Engineer: The target is a dinitrogenase iron-molybdenum cofactor biosynthesis domain-containing protein from Campylobacterota: MKIIITSDGEWMNSKFCPHFEECKYIILYDTKTKEYSSMKSPAYQTKDKNKLISFLKAIFMKNIITGKDIDDKYFKIYIPQKKEATIEEVLIEFLESLNI

The starting nanobody, numbered sequentially, is: EVQLQESGGGLVQAGGSLRLSCAASGRTSILSSVGWFRQAPGKEREFVAEIWLLLGALYYADSVKGRFTISRDNAKNTVYLQMNSLKPEDTAVYYCAARKKYSSEPDYWGQGTQVTVSS

Analyst: Every structure and outcome here is a model's prediction, plausible but unverified by measurement.

Engineer: What does Leu53Ala + Ala57Pro + Arg99Tyr + Tyr102Phe do, across the binder's CDR2 and CDR3?

Analyst: Predicted binding is greatly reduced. Originally, Ala57 rests against target Met12 and Tyr29, Arg99 against Trp11, and Tyr102 against Ser14, Lys15, Ala85 and Thr86. The variant cannot be placed reliably, so contacts cannot identify the cause.

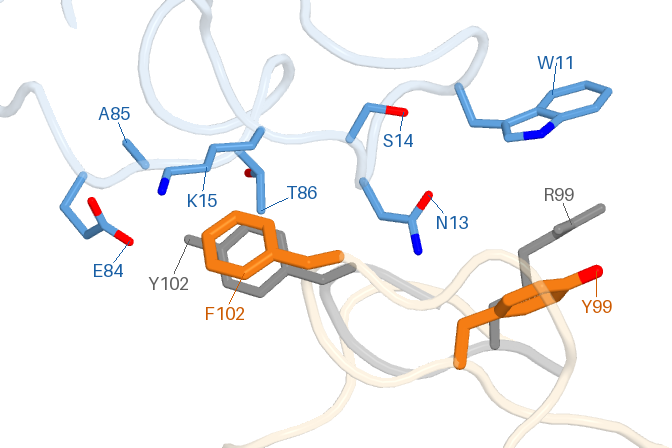
Tyr102Phe and Arg99Tyr near target Trp11, Asn13 and Ala85, with old side chains gray, new ones orange and target residues blue. The close-ups each come from a single predicted structure, whose polar contacts are dashed; the discussion ignores those that don't recur across predictions.

Engineer: And Trp52Met + Leu53Asn + Leu55Trp + Ala57Val, all in CDR2?

Analyst: This is predicted to impair binding severely. Unlike Trp52, Met52 misses target Trp11 and Tyr36. Trp55 trades Leu55's contacts with target Tyr29 and Leu91 for Ile92 and Leu95 along the helix. Its ring may be too bulky, but no substitution is isolated.

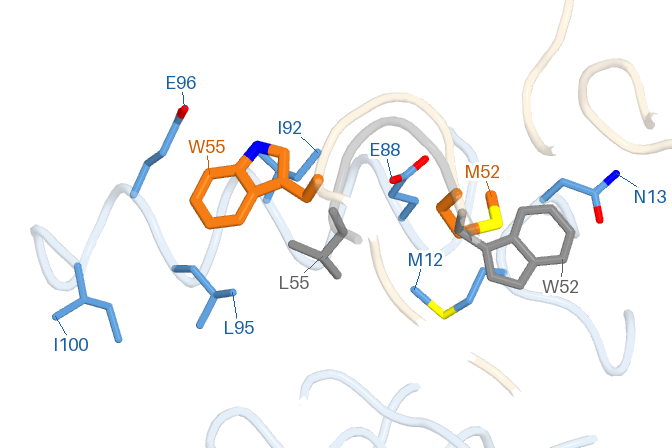
Leu55Trp and Trp52Met with target Met12, Glu88, Ile92 and Leu95.

Engineer: What about Leu55Ile + Gly56Asp?

Analyst: It is less likely to bind, by the model. Ile55 keeps leucine's contacts and adds target Ile92, but Asp56 only grazes target Lys34, and binder Ala57 loses target Tyr29. Replacing a flexible glycine may strain the loop.

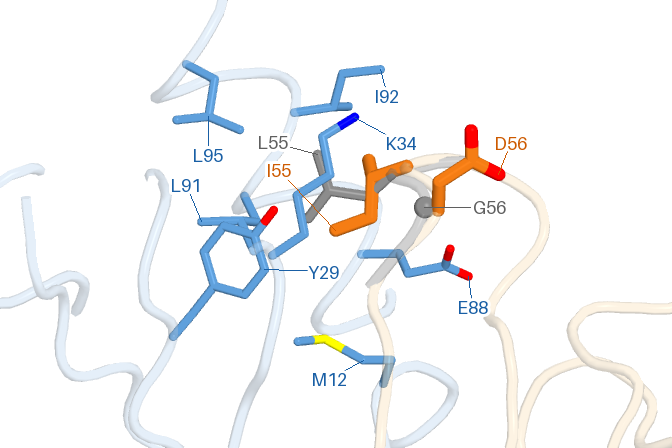
Leu55Ile and Gly56Asp with target Tyr29, Lys34 and Ile92.

Engineer: How does Leu55Ile + Gly56Glu + Tyr59Val + Ser103Arg fare?

Analyst: Predicted binding falls sharply, although Glu56 forms a salt bridge with target Lys34. In CDR2, Val59 loses tyrosine's contact with target Trp11; in CDR3, Arg103 keeps the backbone hydrogen bond to target Asn13. Lost packing or the missing glycine could outweigh the new charge pair.

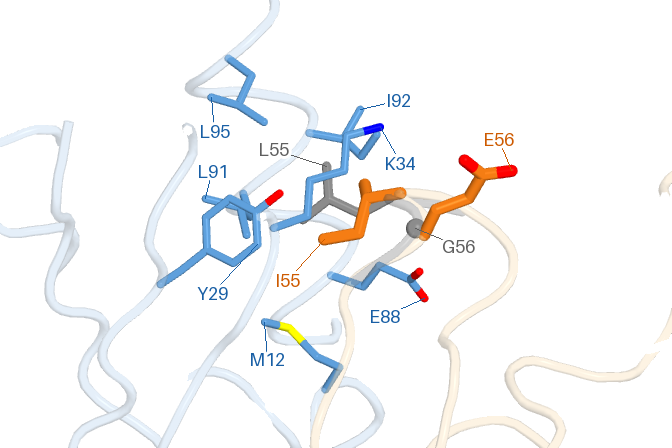
Leu55Ile and Gly56Glu with target Tyr29, Lys34 and Leu91.

Engineer: And Leu58Thr + Ser104Asp?

Analyst: The pair is predicted to impair binding. In CDR2, Thr58 still pairs its backbone with the target strand at Lys34 and Tyr36, but loses leucine's packing against Lys34 and Glu35. Binder framework residue Tyr60 also loses Glu35, while position 104 stays peripheral. Threonine may be too short to cover the strand.

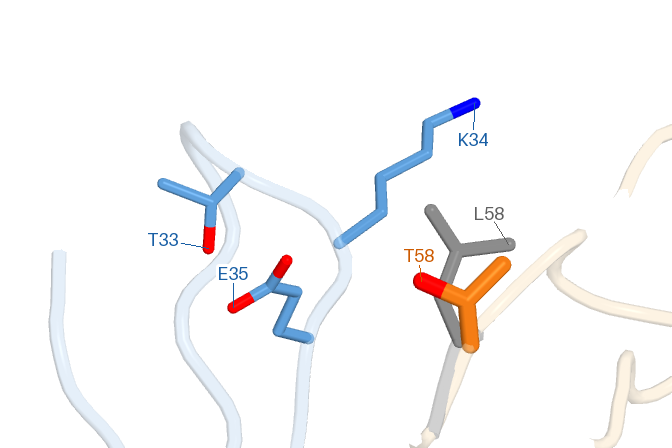
Leu58Thr with target Thr33, Lys34 and Glu35.

Engineer: What happens with Leu55Phe + Tyr59Phe?

Analyst: The design is much less likely to bind, by the model. Phe55 adds target Ile92 and Leu95 to leucine's contacts, and Phe59 keeps Trp11 and Tyr36. The contacts don't explain the drop, though a rigid ring at 55 may fit poorly.

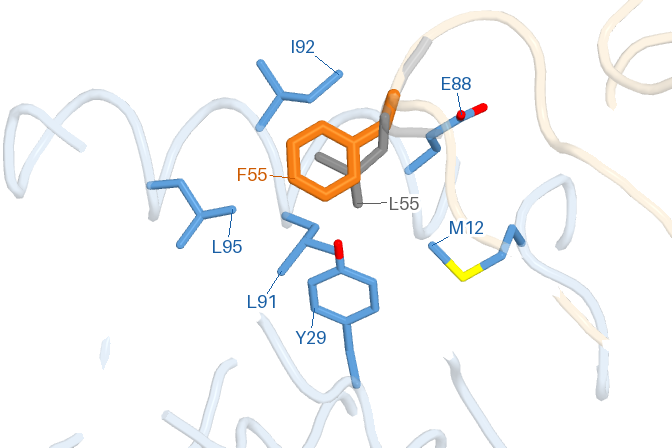
Leu55Phe with target Tyr29, Leu91, Ile92 and Leu95.

Engineer: What about Leu58Glu + Arg99Tyr?

Analyst: Predicted binding suffers heavily. Glu58 loses leucine's side-chain packing and the backbone bond to target Tyr36, and Tyr99 loses arginine's contact with target Trp11. A carboxylate near target Glu35 may also be unwelcome.

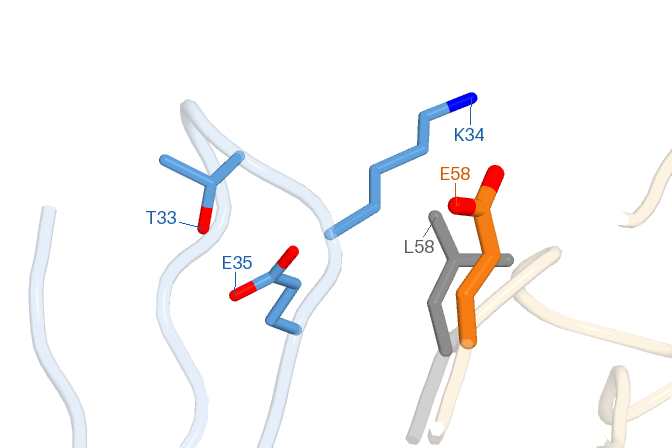
Leu58Glu with target Thr33, Lys34 and Glu35.

Engineer: And Ala57Glu alone?

Analyst: That is predicted to impair binding greatly. Glu57 still touches target Met12 and Tyr29, but brings its negative charge close to target Glu88. Repulsion and crowding in a partly hydrophobic spot are the likely costs.

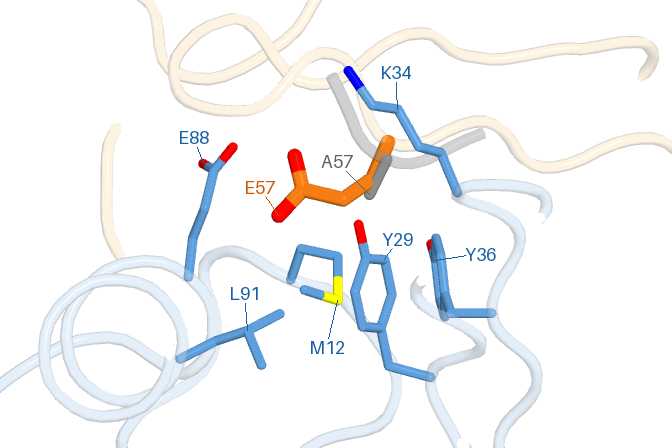
Ala57Glu with target Met12, Tyr29 and Glu88.

Engineer: How does Trp52Tyr + Tyr59Phe compare?

Analyst: Predicted binding is improved, and this becomes the running best. Tyr52 retains the hydrogen bond to target Tyr36 and gains Glu88, though both new residues lose Trp11. Binder Arg99 now meets target Asn13, and binder Tyr102 hydrogen-bonds to the backbone of target Ala85. A smaller residue at 52 may let CDR3 settle. Phe59's presence here also suggests that Phe55 caused the earlier drop.

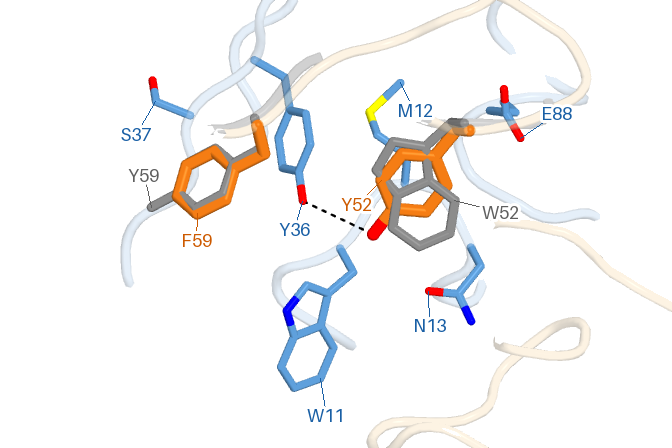
Trp52Tyr and Tyr59Phe with target Trp11, Asn13, Tyr36 and Glu88.

Engineer: From there, what does Tyr52Met do?

Analyst: It is more likely to bind, by the model, and is carried forward. Met52 keeps target Met12, Asn13 and Glu88 but gives up Tyr36, which hydrogen-bonds to binder Glu50 instead. Binder Leu55 also gains packing against target Tyr29. A flexible chain seems to fit better than a ring, so Met52 probably wasn't the second round's problem.

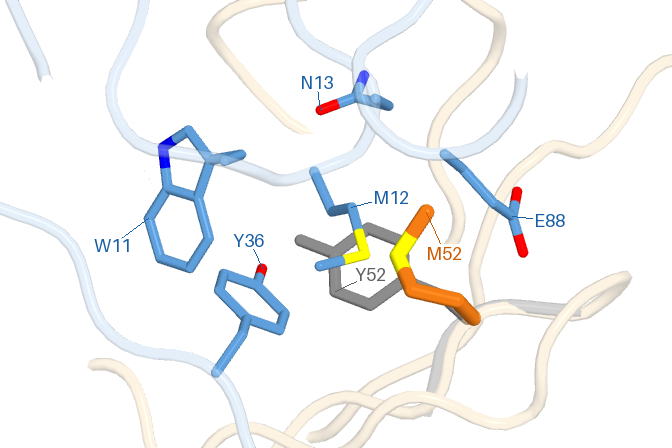
Tyr52Met with target Met12, Asn13, Tyr36 and Glu88.

Engineer: And Ala57Glu + Phe59Leu?

Analyst: Predicted binding is reduced. Leu59 preserves the contacts with target Trp11 and Tyr36, but Glu57 again approaches target Glu88, and binder Leu55 loses packing against Tyr29 and Glu88. Given its effect alone, Glu57 is the likelier cause.

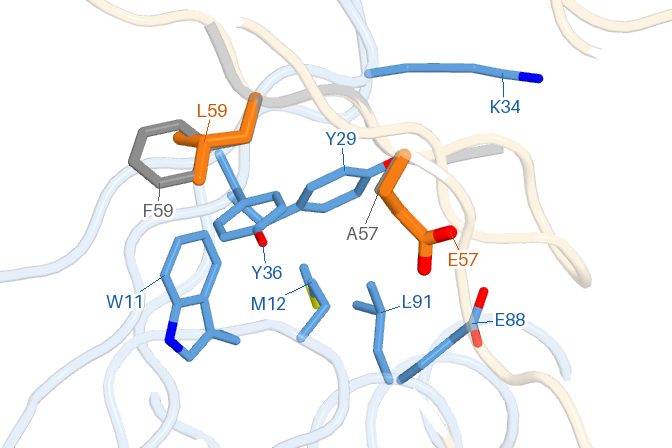
Ala57Glu and Phe59Leu with target Trp11, Tyr29, Tyr36 and Glu88.

Engineer: What about Leu58Trp + Arg99Leu + Lys100Asn + Tyr102Asn?

Analyst: By the model, it is far less likely to bind, and no dependable complex emerges. The original residues hold both the target strand and the loop around Asn13. Disturbing both may be too much, but individual effects are unknown.

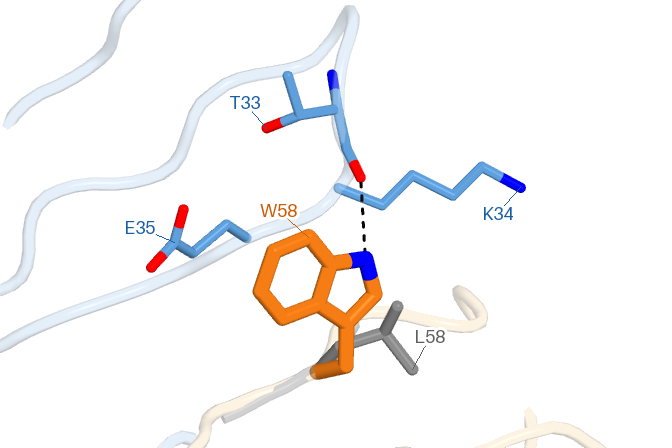
Leu58Trp with target Thr33, Lys34 and Glu35.

Engineer: How about Ser32Asp + Leu54Lys + Leu58Met + Phe59Leu?

Analyst: The set is predicted to improve binding and becomes the running best. In CDR1, Asp32 presses against target Asn13, which serine only brushed, despite lying near Glu88. Lys54 gives up leucine's packing on target Glu88 and Ile92 and its backbone bond to Glu88. Met58 keeps the strand pairing and shifts from target Glu35 to Lys34. Leu59 keeps Trp11 and Tyr36, and binder Glu50 gains Trp11. Nonpolar, flexible chains may suit the strand, but the credit cannot be divided.

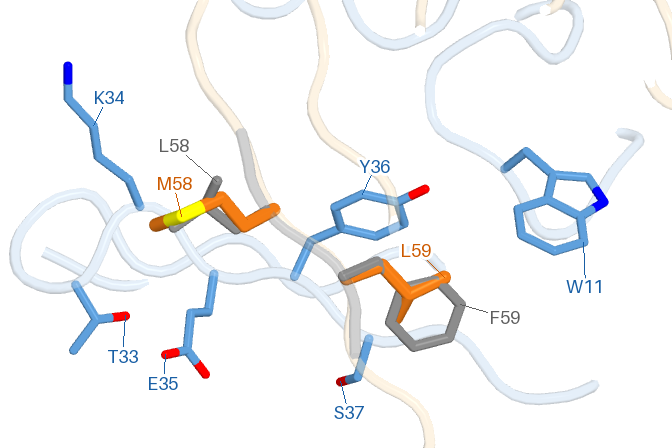
Leu58Met and Phe59Leu with target Trp11, Lys34, Glu35 and Tyr36.

Engineer: And Lys54Asn + Leu59Val + Arg99Gln + Ser104Ile?

Analyst: Predicted binding declines. Val59 still touches target Trp11 and Tyr36, and positions 54 and 104 remain marginal. Gln99 loses Trp11 and only skims Asn13, suggesting that arginine's long, flat-ended side chain matters beside the target's indole ring.

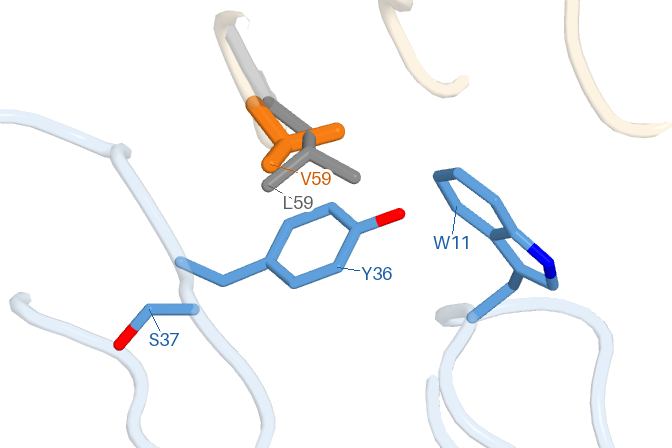
Leu59Val with target Trp11, Tyr36 and Ser37.

Engineer: What does Lys54Met + Arg99Glu + Tyr102Phe + Ser103Thr do?

Analyst: It is predicted to impair binding substantially. Met54 restores packing on target Glu88 and Ile92, and Thr103 keeps its backbone bond. Glu99 hydrogen-bonds to target Asn13 but loses Trp11, while Phe102, lacking a hydroxyl, loses the bond to target Ala85 and contact with Ser14. Either loss could contribute.

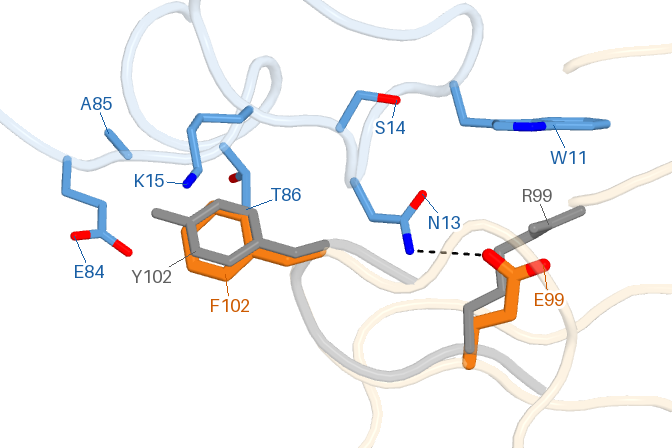
Tyr102Phe and Arg99Glu with target Trp11, Asn13, Ser14 and Ala85.

Engineer: And Leu55Met alone?

Analyst: Predicted binding is essentially unchanged, so leucine stays. Methionine touches the same target residues, Tyr29, Glu88, Leu91 and Ile92, and keeps the backbone bond to Glu88. Similar size and hydrophobicity probably suffice.

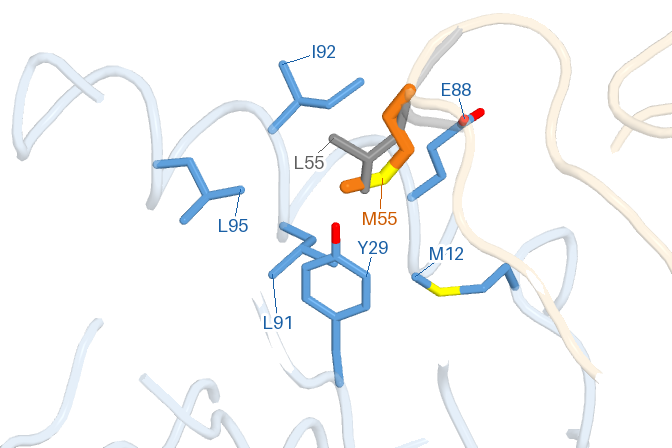
Leu55Met with target Tyr29, Glu88, Leu91 and Ile92.

Engineer: What about Lys54Arg?

Analyst: The design is about as likely to bind, by the model, so lysine stays. Where lysine only grazes the target helix, arginine forms a salt bridge with Glu89. Water may compete with this pairing, leaving little net gain.

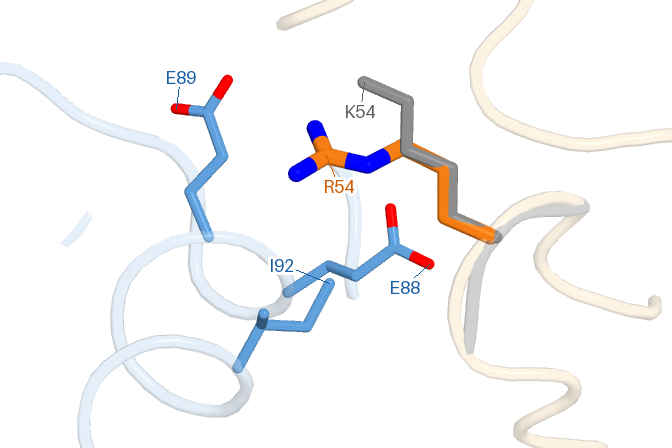
Lys54Arg with target Glu88, Glu89 and Ile92.

Engineer: Which design is best overall?

Analyst: The one carrying Ser32Asp + Trp52Met + Leu54Lys + Leu58Met + Tyr59Leu. It is far more likely to bind than the start, by the model, with a confidently predicted interface: EVQLQESGGGLVQAGGSLRLSCAASGRTSILDSVGWFRQAPGKEREFVAEIMLKLGAMLYADSVKGRFTISRDNAKNTVYLQMNSLKPEDTAVYYCAARKKYSSEPDYWGQGTQVTVSS

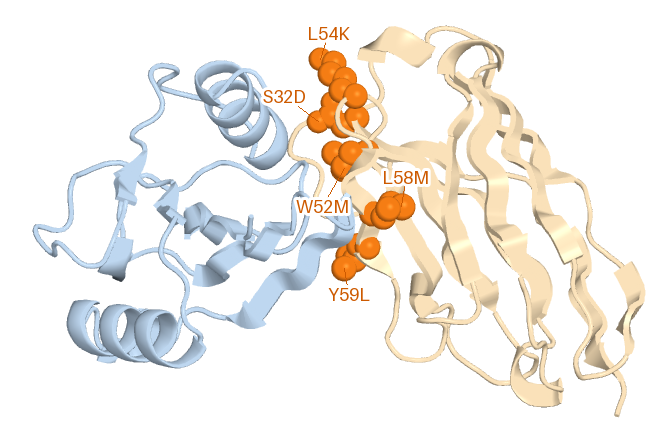
The final complex, with the target pale blue, the binder pale orange and side chains differing from the start as orange spheres.

Engineer: So what does this target want from a binder?

Analyst: In CDR2, the predictions favor moderately sized nonpolar side chains. That means methionine at 52 against target Met12 and Asn13, leucine or methionine at 55 between target Tyr29 and the helix, and a small alanine at 57. Methionine or leucine at 58 accompanies backbone pairing with the target strand, while Leu59 and Glu50 meet target Trp11 and Tyr36.

In CDR3, they favor retaining Arg99 against target Trp11, Tyr102 with its bond to target Ala85, and the backbone bonds to target Asn13. Binder Lys101 keeps a salt bridge to target Glu89 in the best design.

They argue most clearly against glutamate at 57, near target Glu88. Rings at 55, acids at 56, polar residues at 58 and replacements for Arg99 also look unfavorable, though these appear only in combinations. An extra salt bridge does not by itself promise better predicted binding.